A helix that displays aromatic and methionine side chains beside lysines and arginines poses a mixed chemical problem: a partner has to cover greasy surface while accommodating the positive charges around it. Such a helix begins the target here, an SCP-2 sterol transfer family protein from Larsenimonas. All structures and binding outcomes below are computational predictions, and none comes from an assay.

Target sequence: MKLRFVLWMLGQLLKRAWRRQPEFRDAVAEKGPLHFGIGLEDLSVARHYHLHADGVEAGEGLPISTQLELRFRDADAAVAFLKRPSPRHFREALMSHRLRVVGDVARLDTLQALLRYLRR

Starting binder, an 89-residue miniprotein: SVRELVRRLLEAYERGDLVAAALIFYELIVEYPRELLPYADEIKRRVERQRGRGGLDPDAEEFNRFMLELLKEVEDRDELERYLEPAAA

Predicted complex (target, then binder):
């Protein structure tokens, strides 16, 4: 339950950043489009996010069109990372096998750059 | 204080600031679930009043569902703990 709420909140934060921050809109137009997803390895909880020049969409699941997926072993691993995302915590999650990256790993730099606009 | 957090939650909720409301509610659920319980009925009443008006956007109704579901989880956990606690004594 908590992970599903956290993933929903991420979608709301992305939509707010797009509405409020011209610099985020510019960054998405320059570096995007980006279609990514976050969820559990068994996909019991998952959401996808589409950042593009005309806005932000989010929804449940991980459609085939996602370019990049962050798959967590369990909900606790996902919540722990999403509470304090950082390159260090990202590497630790990968090394401990709590997180697996699926898809176009070259888009990780784009994802990281765009996520820096949230709350800031 | 929890009372202050609940007041801020309800203010953000009433003005339609879903991000602000969601962040406060998450803090209450994670950090102060037991202290949130006395306010659960008021939160539920506010949700039902807003639903009764109609015309909610889908994101607002999704937030309403999250709040009701998470409040129920906190209430059910508290009820179970109280049941087990007397049996242990």
């Amino acid at each position: 339950m908590k992970l599903r709420f956290v993933l929903w909140m991420l979608g709301q934060l992305l939509k707010r950043a797009w509405r409020r921050q011209p610099e985020f809109r510019d960054a998405v137009a320059e570096k995007g489009p980006l279609h990514f997803g976050i969820g559990l390895e068994d996909l019991s909880v998952a959401r996808h996010y589409h950042l593009h020049a005309d806005g932000v969409e989010a929804g449940e699941g991980l459609p085939i069109s996602t370019q990049l997926e962050l798959r967590f072993r369990d909900a606790d691993a996902a919540v722990a990372f999403l509470k304090r995302p950082s390159p260090r915590h990202f590497r630790e999650a990968l090394m401990s096998h709590r997180l697996r990256v699926v898809g176009d790993v070259a888009r990780l730099d784009t994802l990281q750059a765009l996520l820096r606009y949230l709350r800031r | 204080s929890v009372r202050e957090l609940v007041r801020r939650l309800l203010e953000a909720y009433e003005r339609g600031d879903l991000v602000a409301a969601a962040l406060i509610f998450y803090e209450l659920i994670v950090e102060y679930p037991r202290e949130l319980l006395p306010y659960a009925d008021e939160i539920k009443r506010r949700v039902e009043r807003q639903r009764g008006r109609g015309g909610l956007d889908p994101d607002a109704e999704e937030f309403n569902r999250f709040m009701l579901e998470l409040l129920k989880e906190v209430e059910d956990r508290d009820e179970l703990e109280r049941y087990l606690e007397p049996a242990a004594a």

The binder meets the target with its second and fourth helices. From helix 2, A22, F25 and Y26 gather around the target's F5, while V19 lies against the target's Q12 and R16. From helix 4, F63 and F66 touch the target's F5 and W8, with D59 and E62 making polar contacts at one end and E69, L70 and E73 meeting the target's M1 at the other. Each step makes one or more substitutions in the parent, the best design so far, and is judged against it.

The model suggests that Y26F/E62Q leaves affinity for the target higher than before. Without its hydroxyl, binder residue 26 keeps the target's F5, V6 and M9 and adds V79 and K83, plausibly because a plain ring suits this largely nonpolar patch. In helix 4, Q62 still rests on the target's W8. It gives up a hydrogen bond to W8 and a salt bridge to R47, but also escapes the like charge of the target's E60. Elsewhere, the binder's L18 reaches W8, V19 reaches L13, and E31 pairs with K83, while D59 loses its salt bridge to K15. The credit cannot be divided between the substitutions, and both enter the parent.

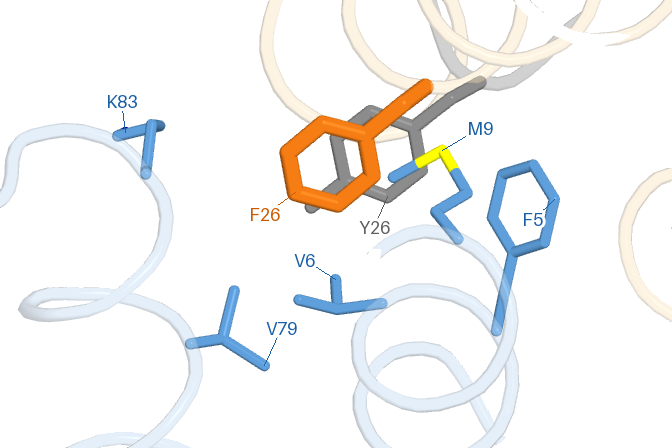
Y26F beside the target's F5, V6, M9, V79 and K83, with the old side chain gray, the new one orange and target residues blue. Each close-up shows one of several predicted models, with close polar atoms joined by dashes; the description keeps to bonds found in a majority of the models.

Under F63S, predicted affinity goes down. The phenylalanine in helix 4 spans the target's F5 and W8, whereas serine touches only W8. A small polar side chain probably leaves this aromatic pair poorly covered, and the parent keeps F63.

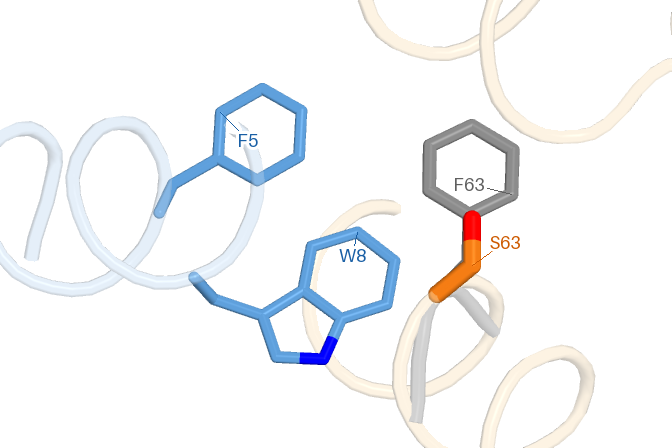
F63S with the target's F5 and W8.

Following L23E, modelled binding is essentially unaltered. The binder's L23 only grazes the target's M9 and L13, and glutamate does the same while also brushing R16, without forming a salt bridge. So peripheral a position seems able to take a charge at little cost or benefit. The parent stays as it is.

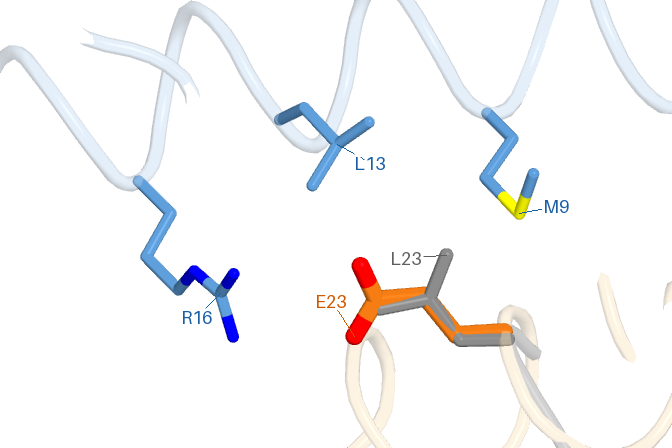
L23E near the target's M9, L13 and R16.

A22S/F66I/L70I is expected to weaken binding sharply. Serine keeps alanine's contacts with the target's F5 and M9 but brings a hydroxyl to a greasy spot. In helix 4, I66 no longer reaches the target's R4, and I70 no longer reaches K2. The binder's L18 also leaves W8, and new contacts from I29, D59 and Q62 evidently do not compensate. Polarity at 22 and the missing ring at 66 are both plausible causes, though this step cannot separate them. The set is discarded.

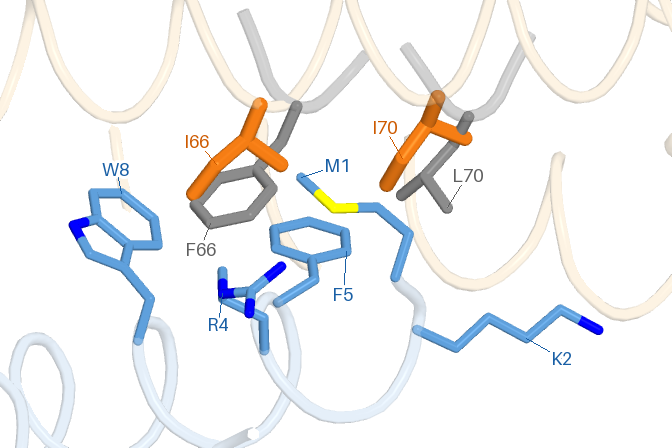
F66I and L70I with the target's M1, K2, R4, F5 and W8.

The V19Y variant is predicted to bind less tightly than the parent. Valine in helix 2 sits against the target's Q12, L13 and R16. Tyrosine keeps Q12 and R16 and hydrogen-bonds to the target's R19, but loses L13. Although the binder's L23 and V30 pick up contacts too, the close nonpolar fit of valine appears to be worth more, and V19 stays.

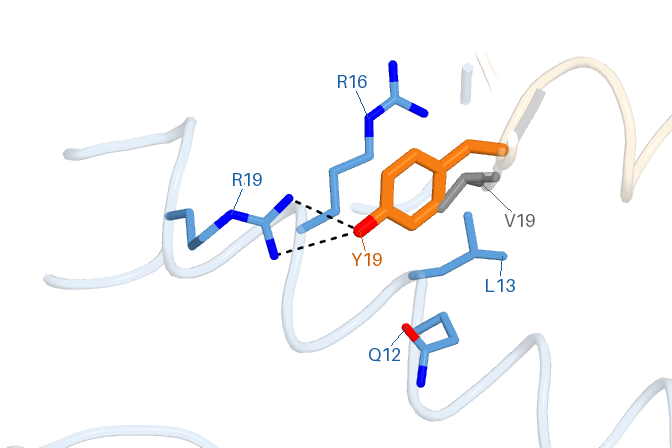
V19Y with the target's Q12, L13, R16 and R19.

With V19D, the model leaves affinity far lower than before. Aspartate forms a salt bridge with the target's R19 and still touches R16, but Q12 and L13 are lost, as is the contact between the binder's L18 and W8. Nearby arginines make an acid look attractive, yet an exposed ion pair may repay little of the cost of stripping water from a carboxylate and giving up nonpolar packing. The substitution is dropped.

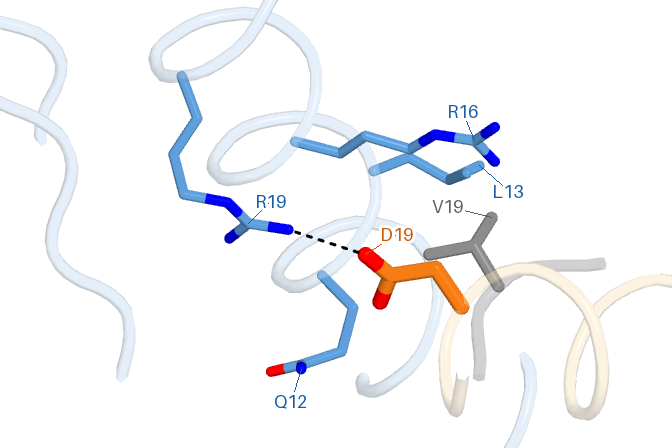
V19D with the target's Q12, L13, R16 and R19.

Under A22Q/F66W, computed affinity falls. Both side chains grow: Q22 keeps the target's M9 but trades F5 for W8, while W66 touches the same M1, R4, F5 and W8 as phenylalanine. The binder's L23 and V30 gain contacts, but L18 leaves W8, V19 leaves Q12, and D59 loses its hydrogen bond to Q12. This pattern suggests that added bulk shifts how the helices sit on the target. Neither substitution is kept.

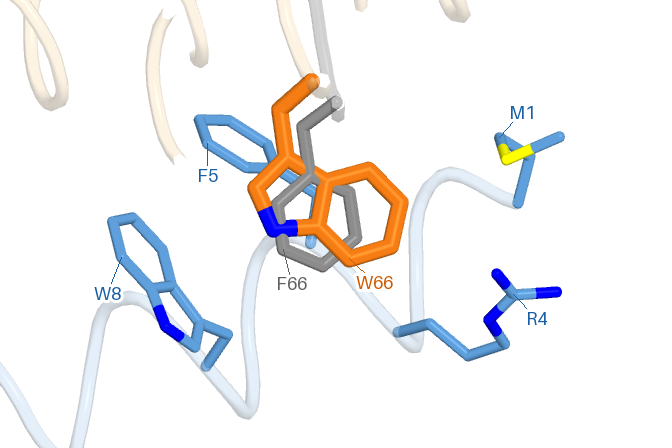
F66W with the target's M1, R4, F5 and W8.

Following A22D, predicted binding is greatly reduced. The model cannot place this variant on the target with confidence, so there are no new contacts to interpret. In the parent, alanine's methyl group lies against the target's F5 and M9, and a carboxylate there would presumably be buried without a partner. This isolated change supports keeping position 22 nonpolar, as the serine and glutamine variants hinted.

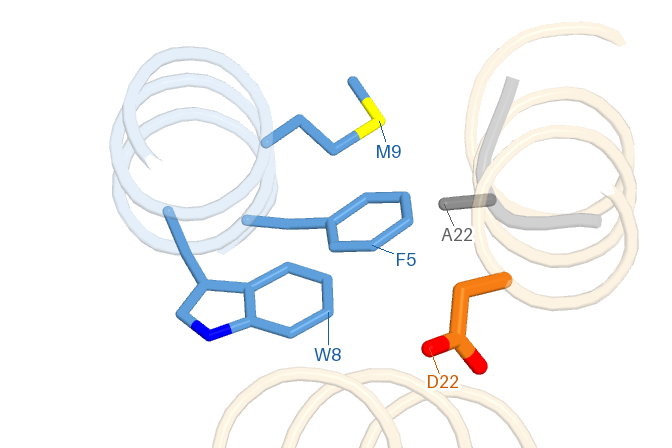
A22D, laid onto the parent's pose, with the target's F5, W8 and M9.

F63T is expected to weaken binding. Threonine hydrogen-bonds to the target's W8 but gives up the ring's packing on F5 and W8. The binder's D59 and M67 make new contacts, while L18 loses W8 and V19 loses Q12 and L13. As with serine, a small polar group seems a poor replacement for a broad aromatic face, so F63 remains.

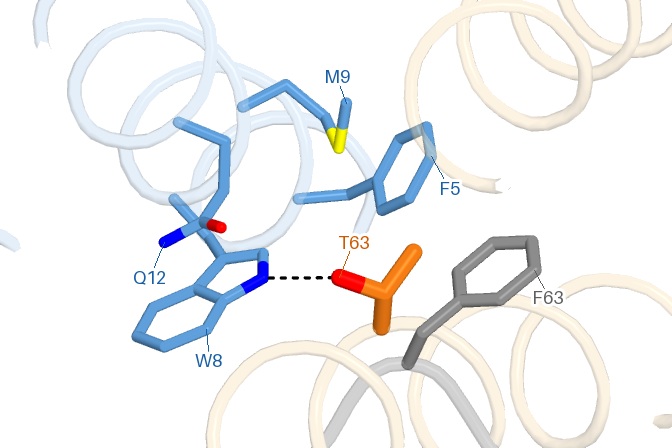
F63T with the target's F5, W8, M9 and Q12.

In the model, the V19T/E31N variant binds less tightly than the parent. Threonine has nearly the shape of valine and keeps the target's L13 and R16, but loses Q12. Farther along helix 2, N31 makes a hydrogen bond to the target's K83 where glutamate makes a salt bridge, and the binder's L18 again leaves W8. Either added polarity at 19 or lost charge at 31 could be responsible. Both are set aside.

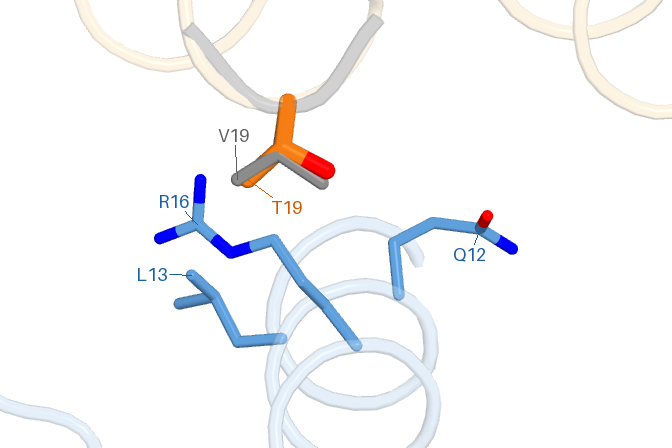
V19T with the target's Q12, L13 and R16.

The model suggests that L23Q/F66L/E69K leaves affinity much lower than before. The contacts explain little: Q23 still skims the target's M9 and L13, L66 keeps all of phenylalanine's partners, and K69 still touches M1. The binder's Q62 gains a hydrogen bond to W8 as L18 loses hold of it. Leucine may cover the same residues less fully than a ring, and lysine adds positive charge near the target's basic N-terminal stretch, but neither idea is tested alone. The parent is unchanged.

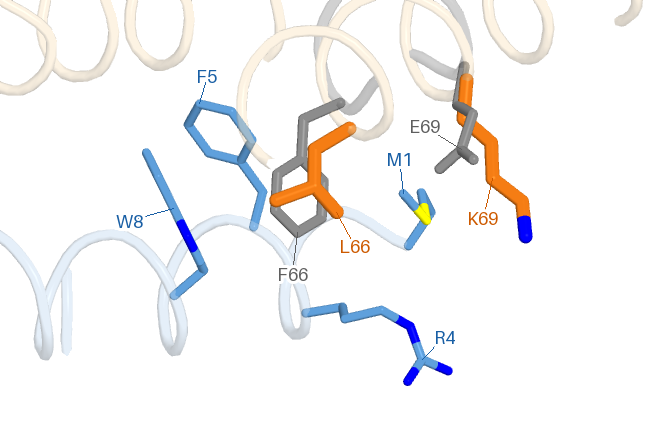
F66L and E69K with the target's M1, R4, F5 and W8.

Under F63M/F66L/E69L, predicted affinity drops steeply. Helix 4 loses much of its grip: M63 keeps the target's W8 but not F5, L66 loses M1 and R4, and L69 finds no stable partner. In helix 2, L23 gains M9, but L18 leaves W8 and V19 leaves Q12. All the replacements are hydrophobic, which suggests that shape matters here as well as greasiness. None is carried forward.

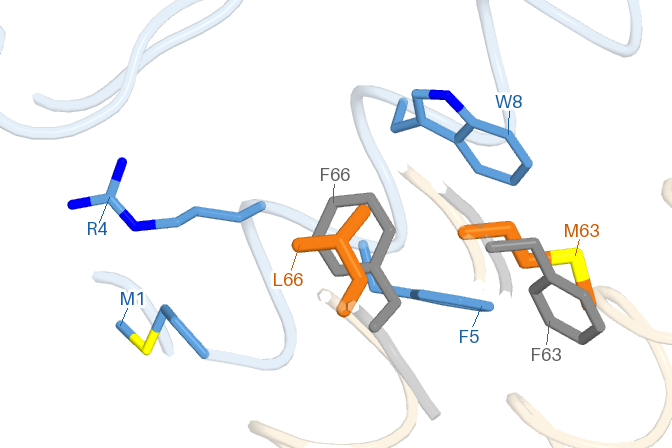
F66L and F63M with the target's M1, R4, F5 and W8.

Following F63Y/F66R, modelled binding is greatly reduced, and no reliable placement of the binder emerges. Both of the parent's phenylalanines lie on the target's F5 and W8. Tyrosine would add a hydroxyl to that surface, and arginine would bring a positive charge close to the target's R4. Without a dependable structure these remain guesses, and the parent keeps both phenylalanines.

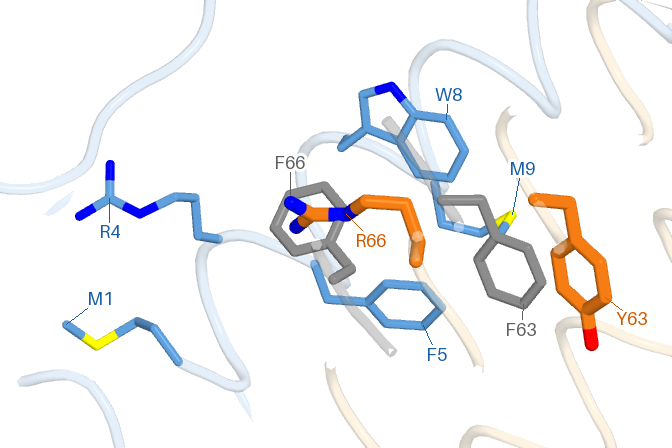
F66R and F63Y with the target's M1, R4, F5, W8 and M9.

E31D is expected to improve binding. The acid in helix 2 forms a salt bridge with the target's K83 both before and after, so the contacts do not explain the gain. Aspartate is one methylene shorter and may sacrifice less flexibility in making the same pair. D31 joins the parent.

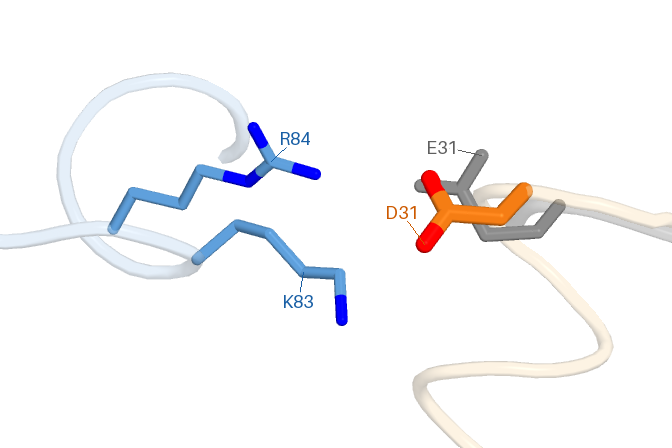
E31D with the target's K83 and R84.

The F26H variant is predicted to bind far less tightly than the parent. Histidine keeps the target's F5 and M9 but loses V6, V79 and K83, and the binder's L23 loses a contact it has by now made with L13. A smaller, more polar ring apparently cannot link the target's first helix to the one bearing V79 and K83. F26 is retained.

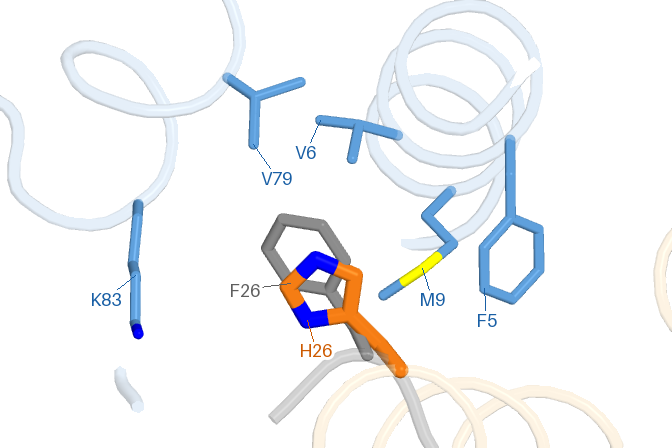
F26H with the target's F5, V6, M9, V79 and K83.

With L23Q/E27D/L70I, the model puts affinity higher than before. Q23 keeps the target's L13 and adds a hydrogen bond to R16. Where E27 only brushes the target's K83, D27 lies against it and forms a salt bridge. I70 keeps M1 and F5 but releases K2, and the binder's I29 gains F5. The new polar contacts are a plausible source of the gain, although no substitution is isolated. L23Q and L70I each appeared in a much weaker variant earlier, which shows how little a combined result says about any one member. All three are kept.

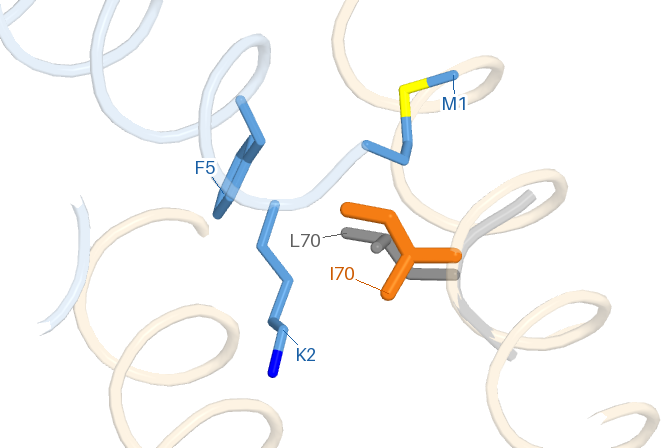
L70I with the target's M1, K2 and F5.

This design, carrying L23Q/Y26F/E27D/E31D/E62Q/L70I, is the best overall. It is predicted to bind far better than the start, with a confidently modelled interface.

Final binder: SVRELVRRLLEAYERGDLVAAAQIFFDLIVDYPRELLPYADEIKRRVERQRGRGGLDPDAEQFNRFMLEILKEVEDRDELERYLEPAAA

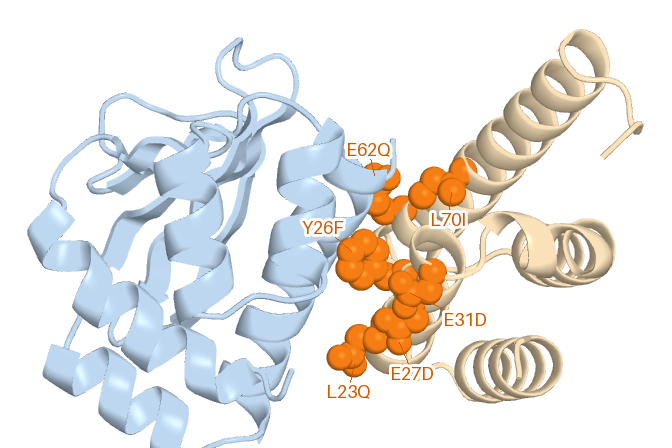
The final complex, with the target pale blue, the binder pale orange and side chains that differ from the start as orange spheres.

For this target, the predictions favor a nonpolar center built around its F5, W8 and M9. On binder helix 2, that means compact valine at 19, small alanine at 22 and phenylalanine at 26, supported by L18, F25 and I29. On helix 4, it means phenylalanine at 63 and probably at 66, although 66 was only ever changed alongside other positions.

At the rim, the predictions favor short acids facing the target's basic residues: aspartate at 31, which pairs with K83 and R84 in the final model, and, less certainly, aspartate at 27. Position 23 tolerates polar side chains, and glutamine there can reach the target's R16. They disfavor acids at 19 or 22, tyrosine at 19, histidine at 26 and small polar residues at 63. In these models, a new hydrogen bond or salt bridge does not make up for lost packing in the center.